Side-chain recognition between a nanobody and a Dabb family protein

The target was a Dabb family protein from Propionibacteriales.

Target sequence: MSMLAGPRVRHTVVFALRHPAGSAEEASFLEALATLAEIDGVEELQVAREVSPKNEYTHAVAMEFADEQAYRTYDADPRHQGFVTERWDAEVSAFLEVDTVALEG

Starting nanobody, numbered sequentially along its chain: EVQLVESGGGLVQAGESLRLSCAASGSTFEIKNMGWYRQPPGKQREGVAAITDGDDEYYAESVKGRFAISKANAKNTVYLQMNSLRPEDTAVYYCKVRTRSALYWGQGTQVTVSS

Here is the predicted structure of the unmutated complex.
């Protein structure tokens, strides 16, 4: 698939929340984050707990896009931008974004 | 690190305009997103507008058609043109910059719209 249409993009963000673990506010944030899967072009969205003792992040979100154009379309989508401005920017205390394409060879 | 300097706030009457500016300095080559937030009296901070490094713009529904975000890439400066101001636009306005690994906030500038 990726060899025919250009490289597939995997977008991953590890993050921590200002909300206490187990709080209603944490659950609400994670539910809203999961709705990004409804945006056209988003594939394989997964929200997960970060469990490594070697960092301070508590969660991860990962999703994939067929190519860079699909990723840029998602980035500009009003539902994504609305989530960023209304939830992410207020509620996330730390994060690291890692965007990757497969190494071929 | 990124440092933010905001300007342009003040007191105006309903229907008038203001233009906010926010200049970013420091490690600015990592900036992916710039935007404006506001905190009305007694309420939580809310997003107003954002612009990506690809020049895509987002606006809160309450300001669409009245506010316009823009940037000057050579100056690492984001602007918010606020037209047709209403008393409910009264708030402290904050500049926000996002990199791949951090959010940076300005100290805020007061905008007061009298009826």
């Amino acid at each position: 698939m990726s060899m025919l249409a250009g490289p597939r993009v995997r977008h991953t963000v590890v993050f921590a929340l200002r909300h206490p673990a187990g709080s209603a506010e944490e659950a609400s944030f994670l539910e809203a984050l999961a709705t990004l899967a409804e945006i056209d072009g988003v594939e394989e969205l997964q929200v997960a707990r970060e469990v490594s003792p070697k960092n301070e992040y508590t969660h991860a979100v990962a999703m994939e896009f067929a190519d860079e154009q699909a990723y840029r379309t998602y980035d500009a989508d009003p539902r994504h931008q609305g989530f960023v401005t209304e939830r992410w920017d207020a509620e996330v205390s730390a994060f690291l974004e890692v965007d990757t394409v497969a190494l071929e060879g | 690190e990124v440092q933010l300097v905001e300007s342009g706030g003040g007191l105006v009457q309903a229907g008038e305009s203001l233009r906010l500016s926010c200049a970013a300095s420091g490690s600015t080559f990592e900036i992916k997103n710039m935007g404006w937030y506001r905190q009305p009296p007694g309420k939580q901070r809310e997003g107003v507008a954002a612009i990506t490094d690809g020049d895509d713009e987002y606006y809160a529904e309450s300001v669409k058609g009245r506010f316009a975000i823009s940037k000057a890439n050579a100056k690492n400066t984001v602007y918010l043109q606020m037209n047709s101001l209403r008393p409910e636009d009264t708030a402290v306005y904050y500049c926000k910059v996002r990199t791949r690994s951090a959010l940076y906030w300005g100290q805020g500038t007061q905008v007061t719209v009298s009826s």

All structures and binding effects described here were predicted from computer models of the interface, and none was measured.

The first step swapped in p.Leu103Arg, and the binder ended up with weaker predicted binding than the starting design. Leu103, in the binder's CDR3, had rested against target Asp89 and Phe95. With arginine there, the complex could not be modelled with confidence. A positive charge might seem suited to a neighbouring aspartate, but leucine's nonpolar packing apparently mattered more. The starting design remained the running best.

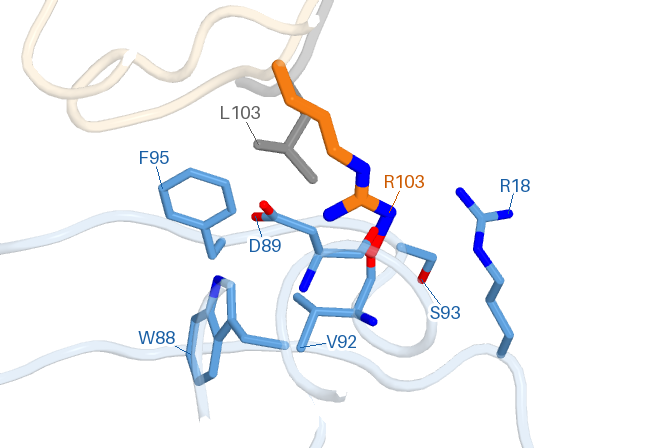
The p.Leu103Arg change near target Asp89 and Phe95, with the old side chain in gray, the new one in orange and target residues in blue. Each close-up shows one of several predicted models, with close polar atoms joined by dashes; the text counts only contacts that most of the models share.

For p.Leu103Tyr, predicted affinity was diminished versus the running best. Tyrosine could in principle stack on target Phe95, yet no reliable binding arrangement emerged. Its larger, rigid ring may have fitted poorly where leucine had lain.

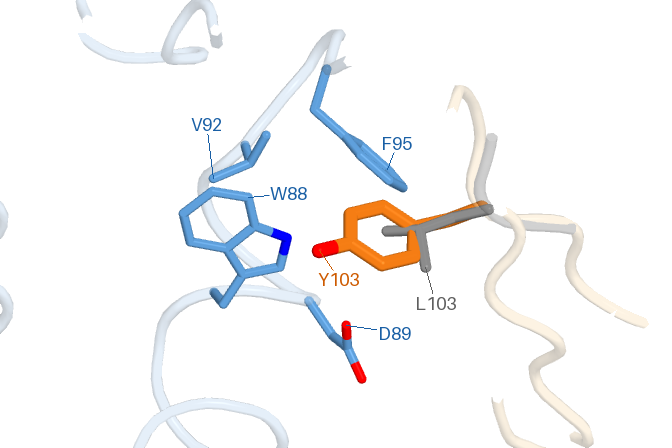
The p.Leu103Tyr variant laid onto the earlier pose, beside target Trp88, Asp89 and Phe95.

In simulations of the complex, p.Asp56Asn/p.Arg100Lys was predicted to bind about as favorably as the running best. In CDR2, the binder's Asn56 lay against target Ala76 just as the aspartate had. In CDR3, Lys100 preserved the backbone-to-backbone hydrogen bond with target Glu97 and added some packing against it. A main-chain bond does not call for a particular side chain, which may explain the tolerance. Neither change was carried forward.

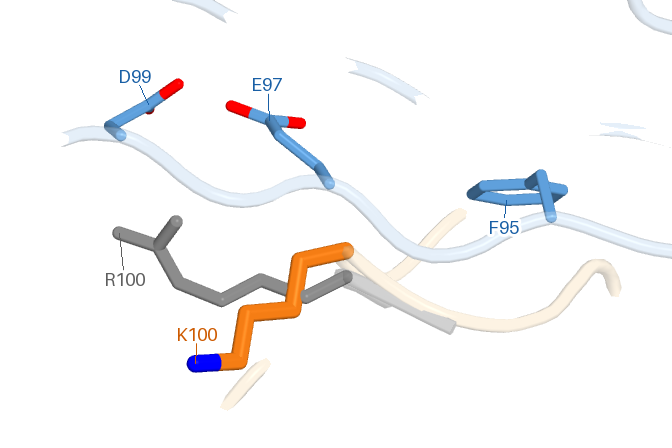
The p.Arg100Lys change with target Phe95, Glu97 and Asp99.

Bearing p.Leu103Lys, the binder was predicted to hold the target less strongly. The leucine's contacts with target Asp89 and Phe95 gave way to an uncertain placement of the binder. Taken together, the arginine, tyrosine and lysine variants suggested that this site preferred a compact hydrocarbon to a longer side chain with a polar end. Leucine stayed.

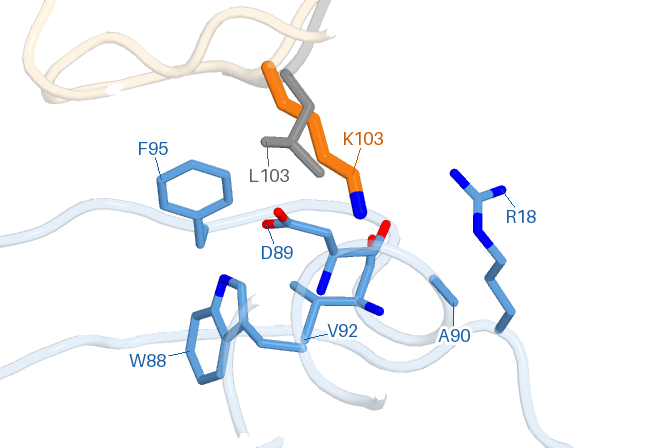
The p.Leu103Lys variant overlaid on the earlier pose, near target Trp88, Asp89 and Phe95.

Relative to the running best, p.Tyr58Pro weakened the computed association. The binder's Tyr58, in CDR2, had lain across Gln81, Gly82 and Thr85 on a target helix and formed a hydrogen bond with Glu86. Glycine leaves an opening on a helix surface that a flat ring can cover. Proline offered neither that reach nor a hydroxyl, and it could also have strained the backbone. The variant had no well-defined docking position.

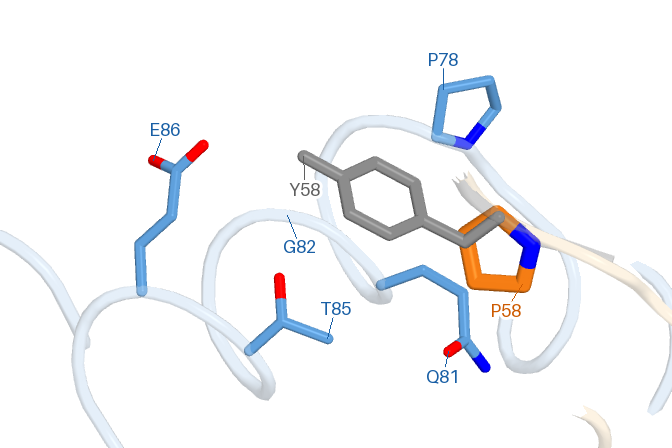
The p.Tyr58Pro variant laid onto the earlier pose, opposite target Gln81, Gly82, Thr85 and Glu86.

When p.Ala102Met was engineered into CDR3, the target was predicted to find the binder a looser partner. The binder's Ala102 had only grazed target Phe95. Methionine might have extended that nonpolar contact, but the resulting model was too uncertain to interpret. Crowding was possible, although the contacts did not establish a cause.

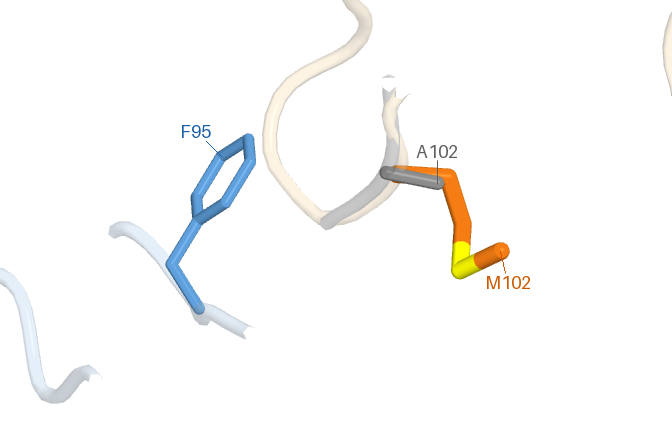
The p.Ala102Met change beside target Phe95.

Swapping in p.Tyr58Ala left a weaker binder in the models, again without a dependable pose. Alanine removed the ring and hydroxyl without imposing proline's backbone restriction. This pointed to the tyrosine side chain itself, with its coverage of the target helix and its bond to Glu86, as the feature both variants lacked.

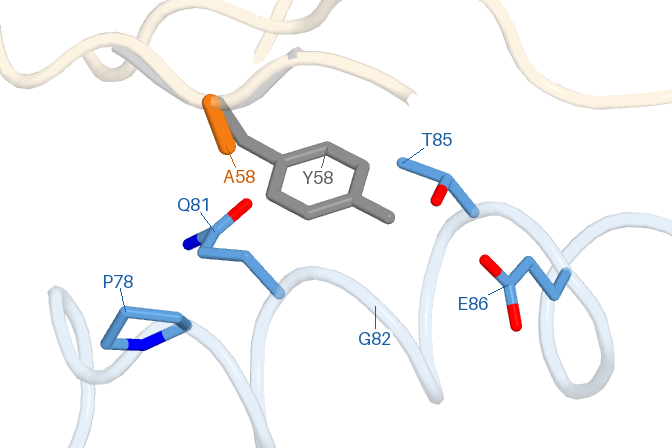
The p.Tyr58Ala variant superimposed on the earlier pose, with target Gln81, Gly82, Thr85 and Glu86.

With p.Lys32Asp/p.Arg98Glu, computed affinity fell below that of the running best. The binder's Lys32 in CDR1 and Arg98 in CDR3 had both formed salt bridges with Glu97 on a target strand, and Arg98 had also leaned on target Phe95. No convincing complex was obtained after the double charge reversal. Repulsion from this acidic surface was a likely reason, but the two changes could not be judged separately. The starting design was still the running best.

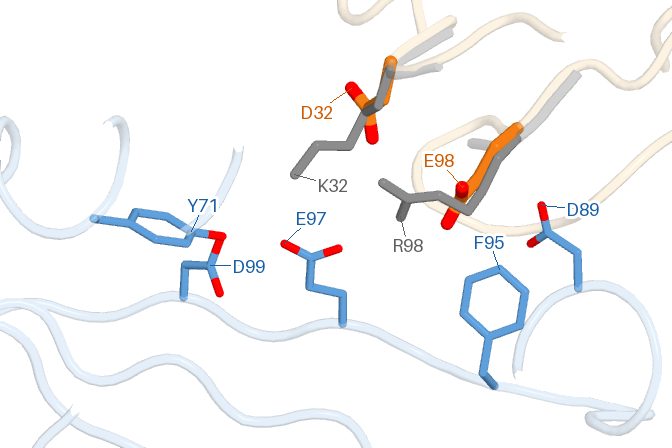
The p.Lys32Asp/p.Arg98Glu variant laid onto the earlier pose, near target Asp89, Phe95, Glu97 and Asp99.

In the simulated complex, p.Thr52Asn was predicted to bind more favorably than the running best. The binder's Thr52, in CDR2, had only brushed target Asp75 and Gln81, whereas Asn52 made a hydrogen bond to Asp75. Asparagine reaches slightly farther than threonine, and its amide is a good donor to a carboxylate, which plausibly accounted for the gain. Elsewhere, the binder's Arg98 lost its salt bridge with target Glu97, so that pairing appeared dispensable. This variant became the running best.

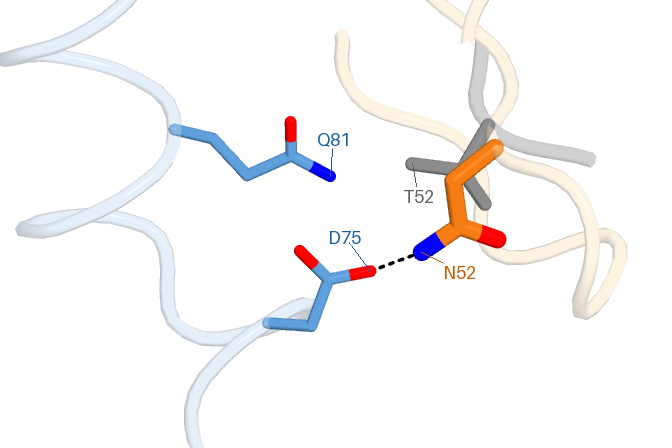
The p.Thr52Asn change with target Asp75 and Gln81.

Carrying p.Asp56Gly, the new running best bound with essentially unchanged predicted strength. The aspartate's contact with target Ala76 was replaced by a hydrogen bond from the glycine backbone to target Gln81. The binder's Asn33 also gained a bond to Gln81, and its Asn52 gained one to the backbone of target Asp75. These additions brought no net benefit, perhaps because lost packing and greater loop flexibility offset them. Asp56 was kept.

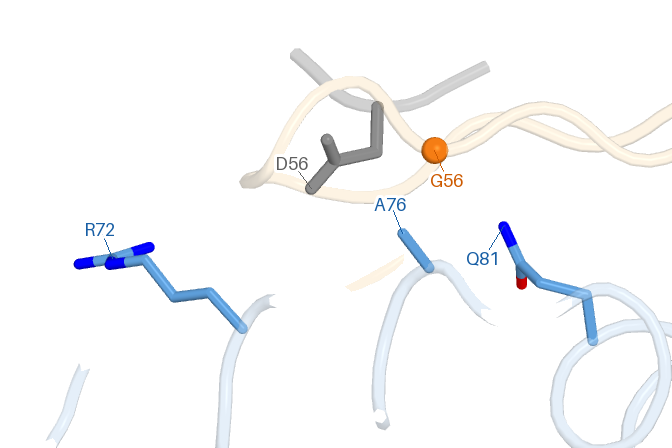
The p.Asp56Gly change among target Arg72, Ala76 and Gln81.

Compared with the running best, p.Glu57Gln did not appreciably alter the modelled association. Both glutamate and glutamine at this CDR2 position made only glancing contact with target Gln81. Removing a charge at the margin of the interface seemed to matter little, and the change was not adopted at this step.

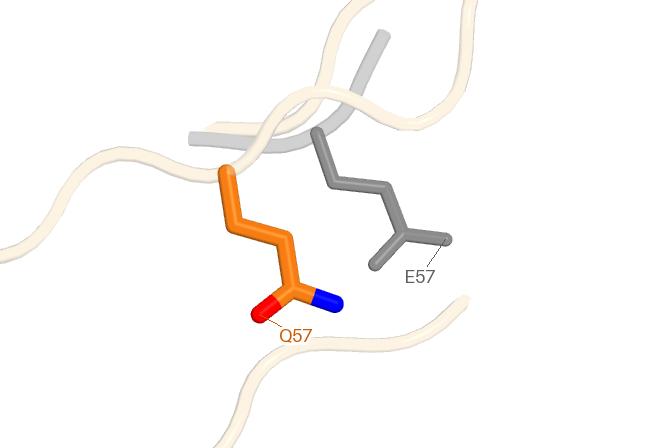
The p.Glu57Gln change, with no target residue close enough to be drawn.

Once p.Glu57Gln/p.Arg98Ser was introduced, the target had a tighter partner, according to the prediction. The binder's Gln57 still only skirted target Gln81. In the running best, Arg98 had been paired with target Asp89 and lay against Phe95, while Ser98 made no lasting contact with the target. The binder's framework residue Tyr37 also lost its hydrogen bond to the backbone of target Thr85.

The contacts therefore did not explain the improvement. Because p.Glu57Gln alone had been neutral, the serine was the likelier contributor, although it was never tested by itself. One possibility was relief of crowding between positive charges, since the binder's Lys96 had also paired with target Asp89. Both changes entered the running best.

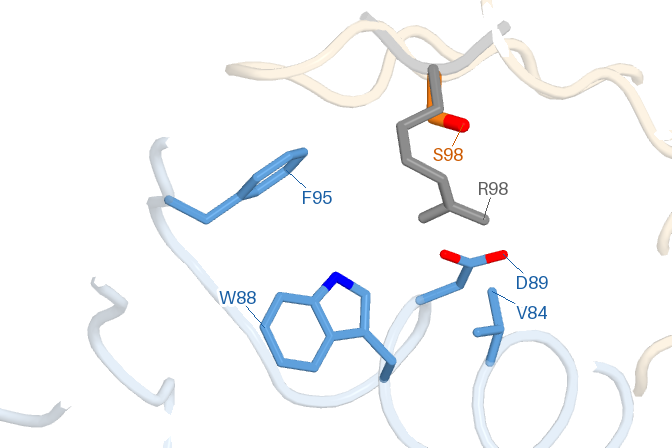
The p.Arg98Ser change near target Trp88, Asp89 and Phe95.

With p.Tyr58Arg swapped in, the binder ended up far weaker by prediction. Arginine could conceivably have replaced the hydrogen bond to target Glu86 with a salt bridge, but the binder found no credible position on the target. A flexible, charged chain was apparently a poor substitute for a ring lying over target Gln81, Gly82 and Thr85.

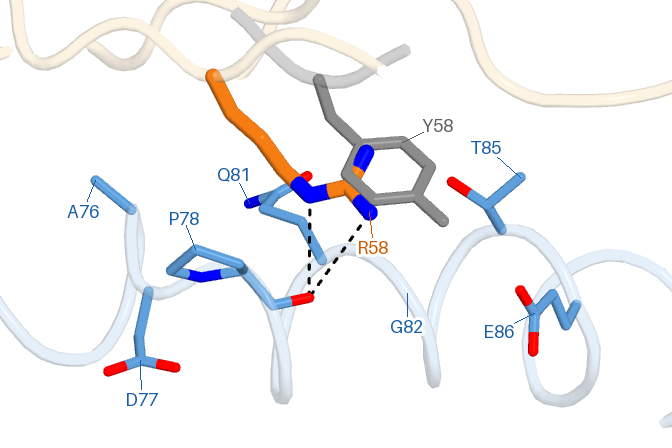
The p.Tyr58Arg change facing target Pro78, Gln81, Gly82, Thr85 and Glu86.

For p.Asp53His/p.Tyr58Phe, predicted affinity was greatly diminished versus the running best. The binder's Asp53, in CDR2, had formed a salt bridge with target Arg72 while sitting close to the like charge of target Asp75. Histidine removed both the attraction and the repulsion and made no steady contact of its own. The binder's Phe58 packed against target Pro78, Gln81 and Thr85, but no longer against Gly82, and it had no hydroxyl for Glu86. The result was consistent with a role for that hydroxyl, though either change could have caused the loss.

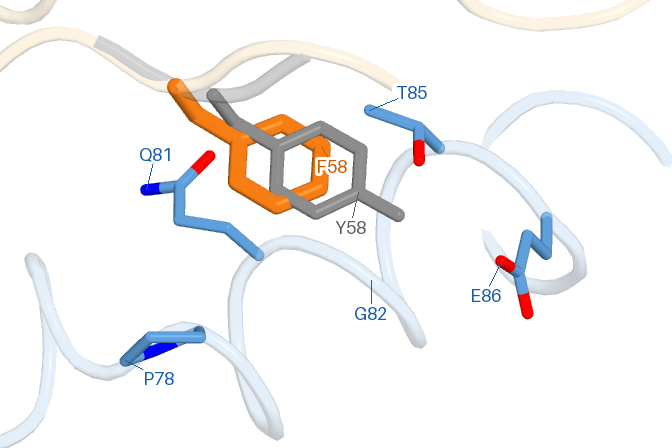
The p.Tyr58Phe change with target Pro78, Gln81, Thr85 and Glu86.

In simulations with the target, p.Tyr58Ser/p.Ala102Ile was computed to bind far less favorably than the running best, and its orientation was left unresolved. Serine retained a hydroxyl but was presumably too short to reach target Glu86 or cover the helix. Isoleucine put bulk where the binder's Ala102 had skimmed target Phe95. Both changes resembled earlier unfavorable ones, but their shares of this loss were unknown. None of the changes since p.Glu57Gln/p.Arg98Ser had been retained.

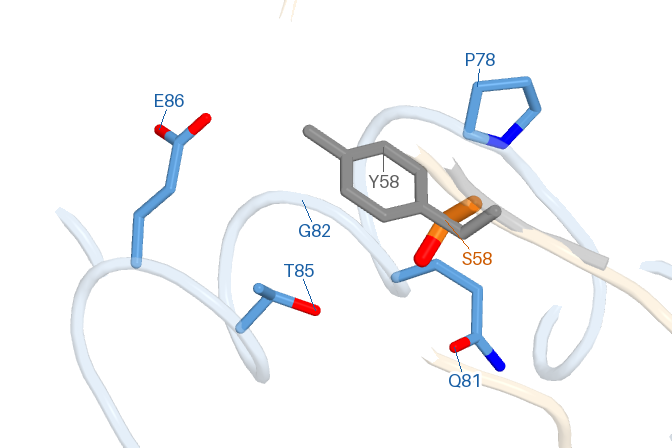
The p.Tyr58Ser change opposite target Gln81, Gly82, Thr85 and Glu86.

Bearing p.Ala50Leu, the binder was computed to bind more strongly than the running best. Its Ala50, in CDR2, had scarcely reached target Gln81 and Thr85. Leucine packed against both and extended to target Val84. The branched hydrocarbon probably filled spare room against the helix, burying the valine and the nonpolar parts of its neighbours. The change was kept.

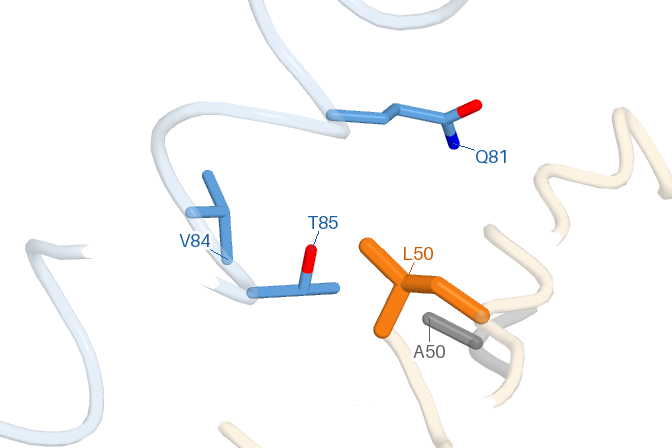
The p.Ala50Leu change with target Gln81, Val84 and Thr85.

The best design overall was thus p.Ala50Leu/p.Thr52Asn/p.Glu57Gln/p.Arg98Ser. It was predicted to bind far better than the starting nanobody, although its interface was modelled with only moderate confidence.

Final sequence: EVQLVESGGGLVQAGESLRLSCAASGSTFEIKNMGWYRQPPGKQREGVALINDGDDQYYAESVKGRFAISKANAKNTVYLQMNSLRPEDTAVYYCKVSTRSALYWGQGTQVTVSS

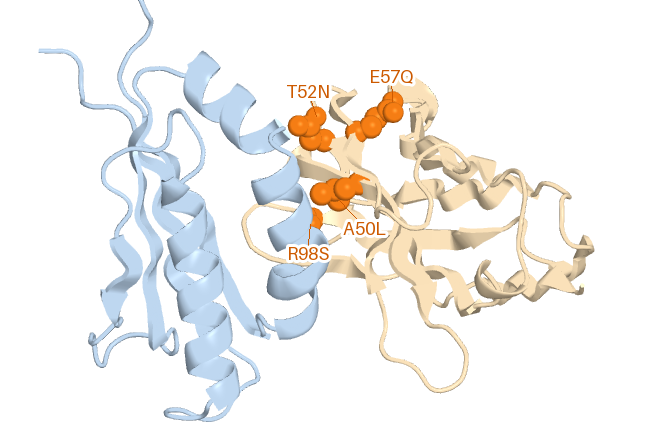
The final complex, with the target in pale blue, the binder in pale orange and the side chains that differ from the start as orange spheres.

Along the target's helical surface, the predictions favored close packing supported by well-placed hydrogen bonds. Binder position 58 did best with tyrosine, covering target Pro78, Gln81, Gly82 and Thr85 and bonding to Glu86. Position 50 benefited from leucine against target Gln81, Val84 and Thr85, and position 52 from an amide directed at target Asp75. Toward the target's strand, the predictions favored leucine at binder position 103, against Asp89 and Phe95, with a small residue beside it at 102.

The final model also retained polar anchors that were never tested singly: binder Tyr37 and Lys96 with target Asp89, and binder Lys32 and the backbone of residue 100 with target Glu97. Binder positions 56, 57 and 100 tolerated the changes tried, and position 98 did not need its arginine. The predictions argued against replacing Tyr58, putting charged or aromatic side chains at 103, enlarging Ala102, or making positions 32 and 98 acidic together.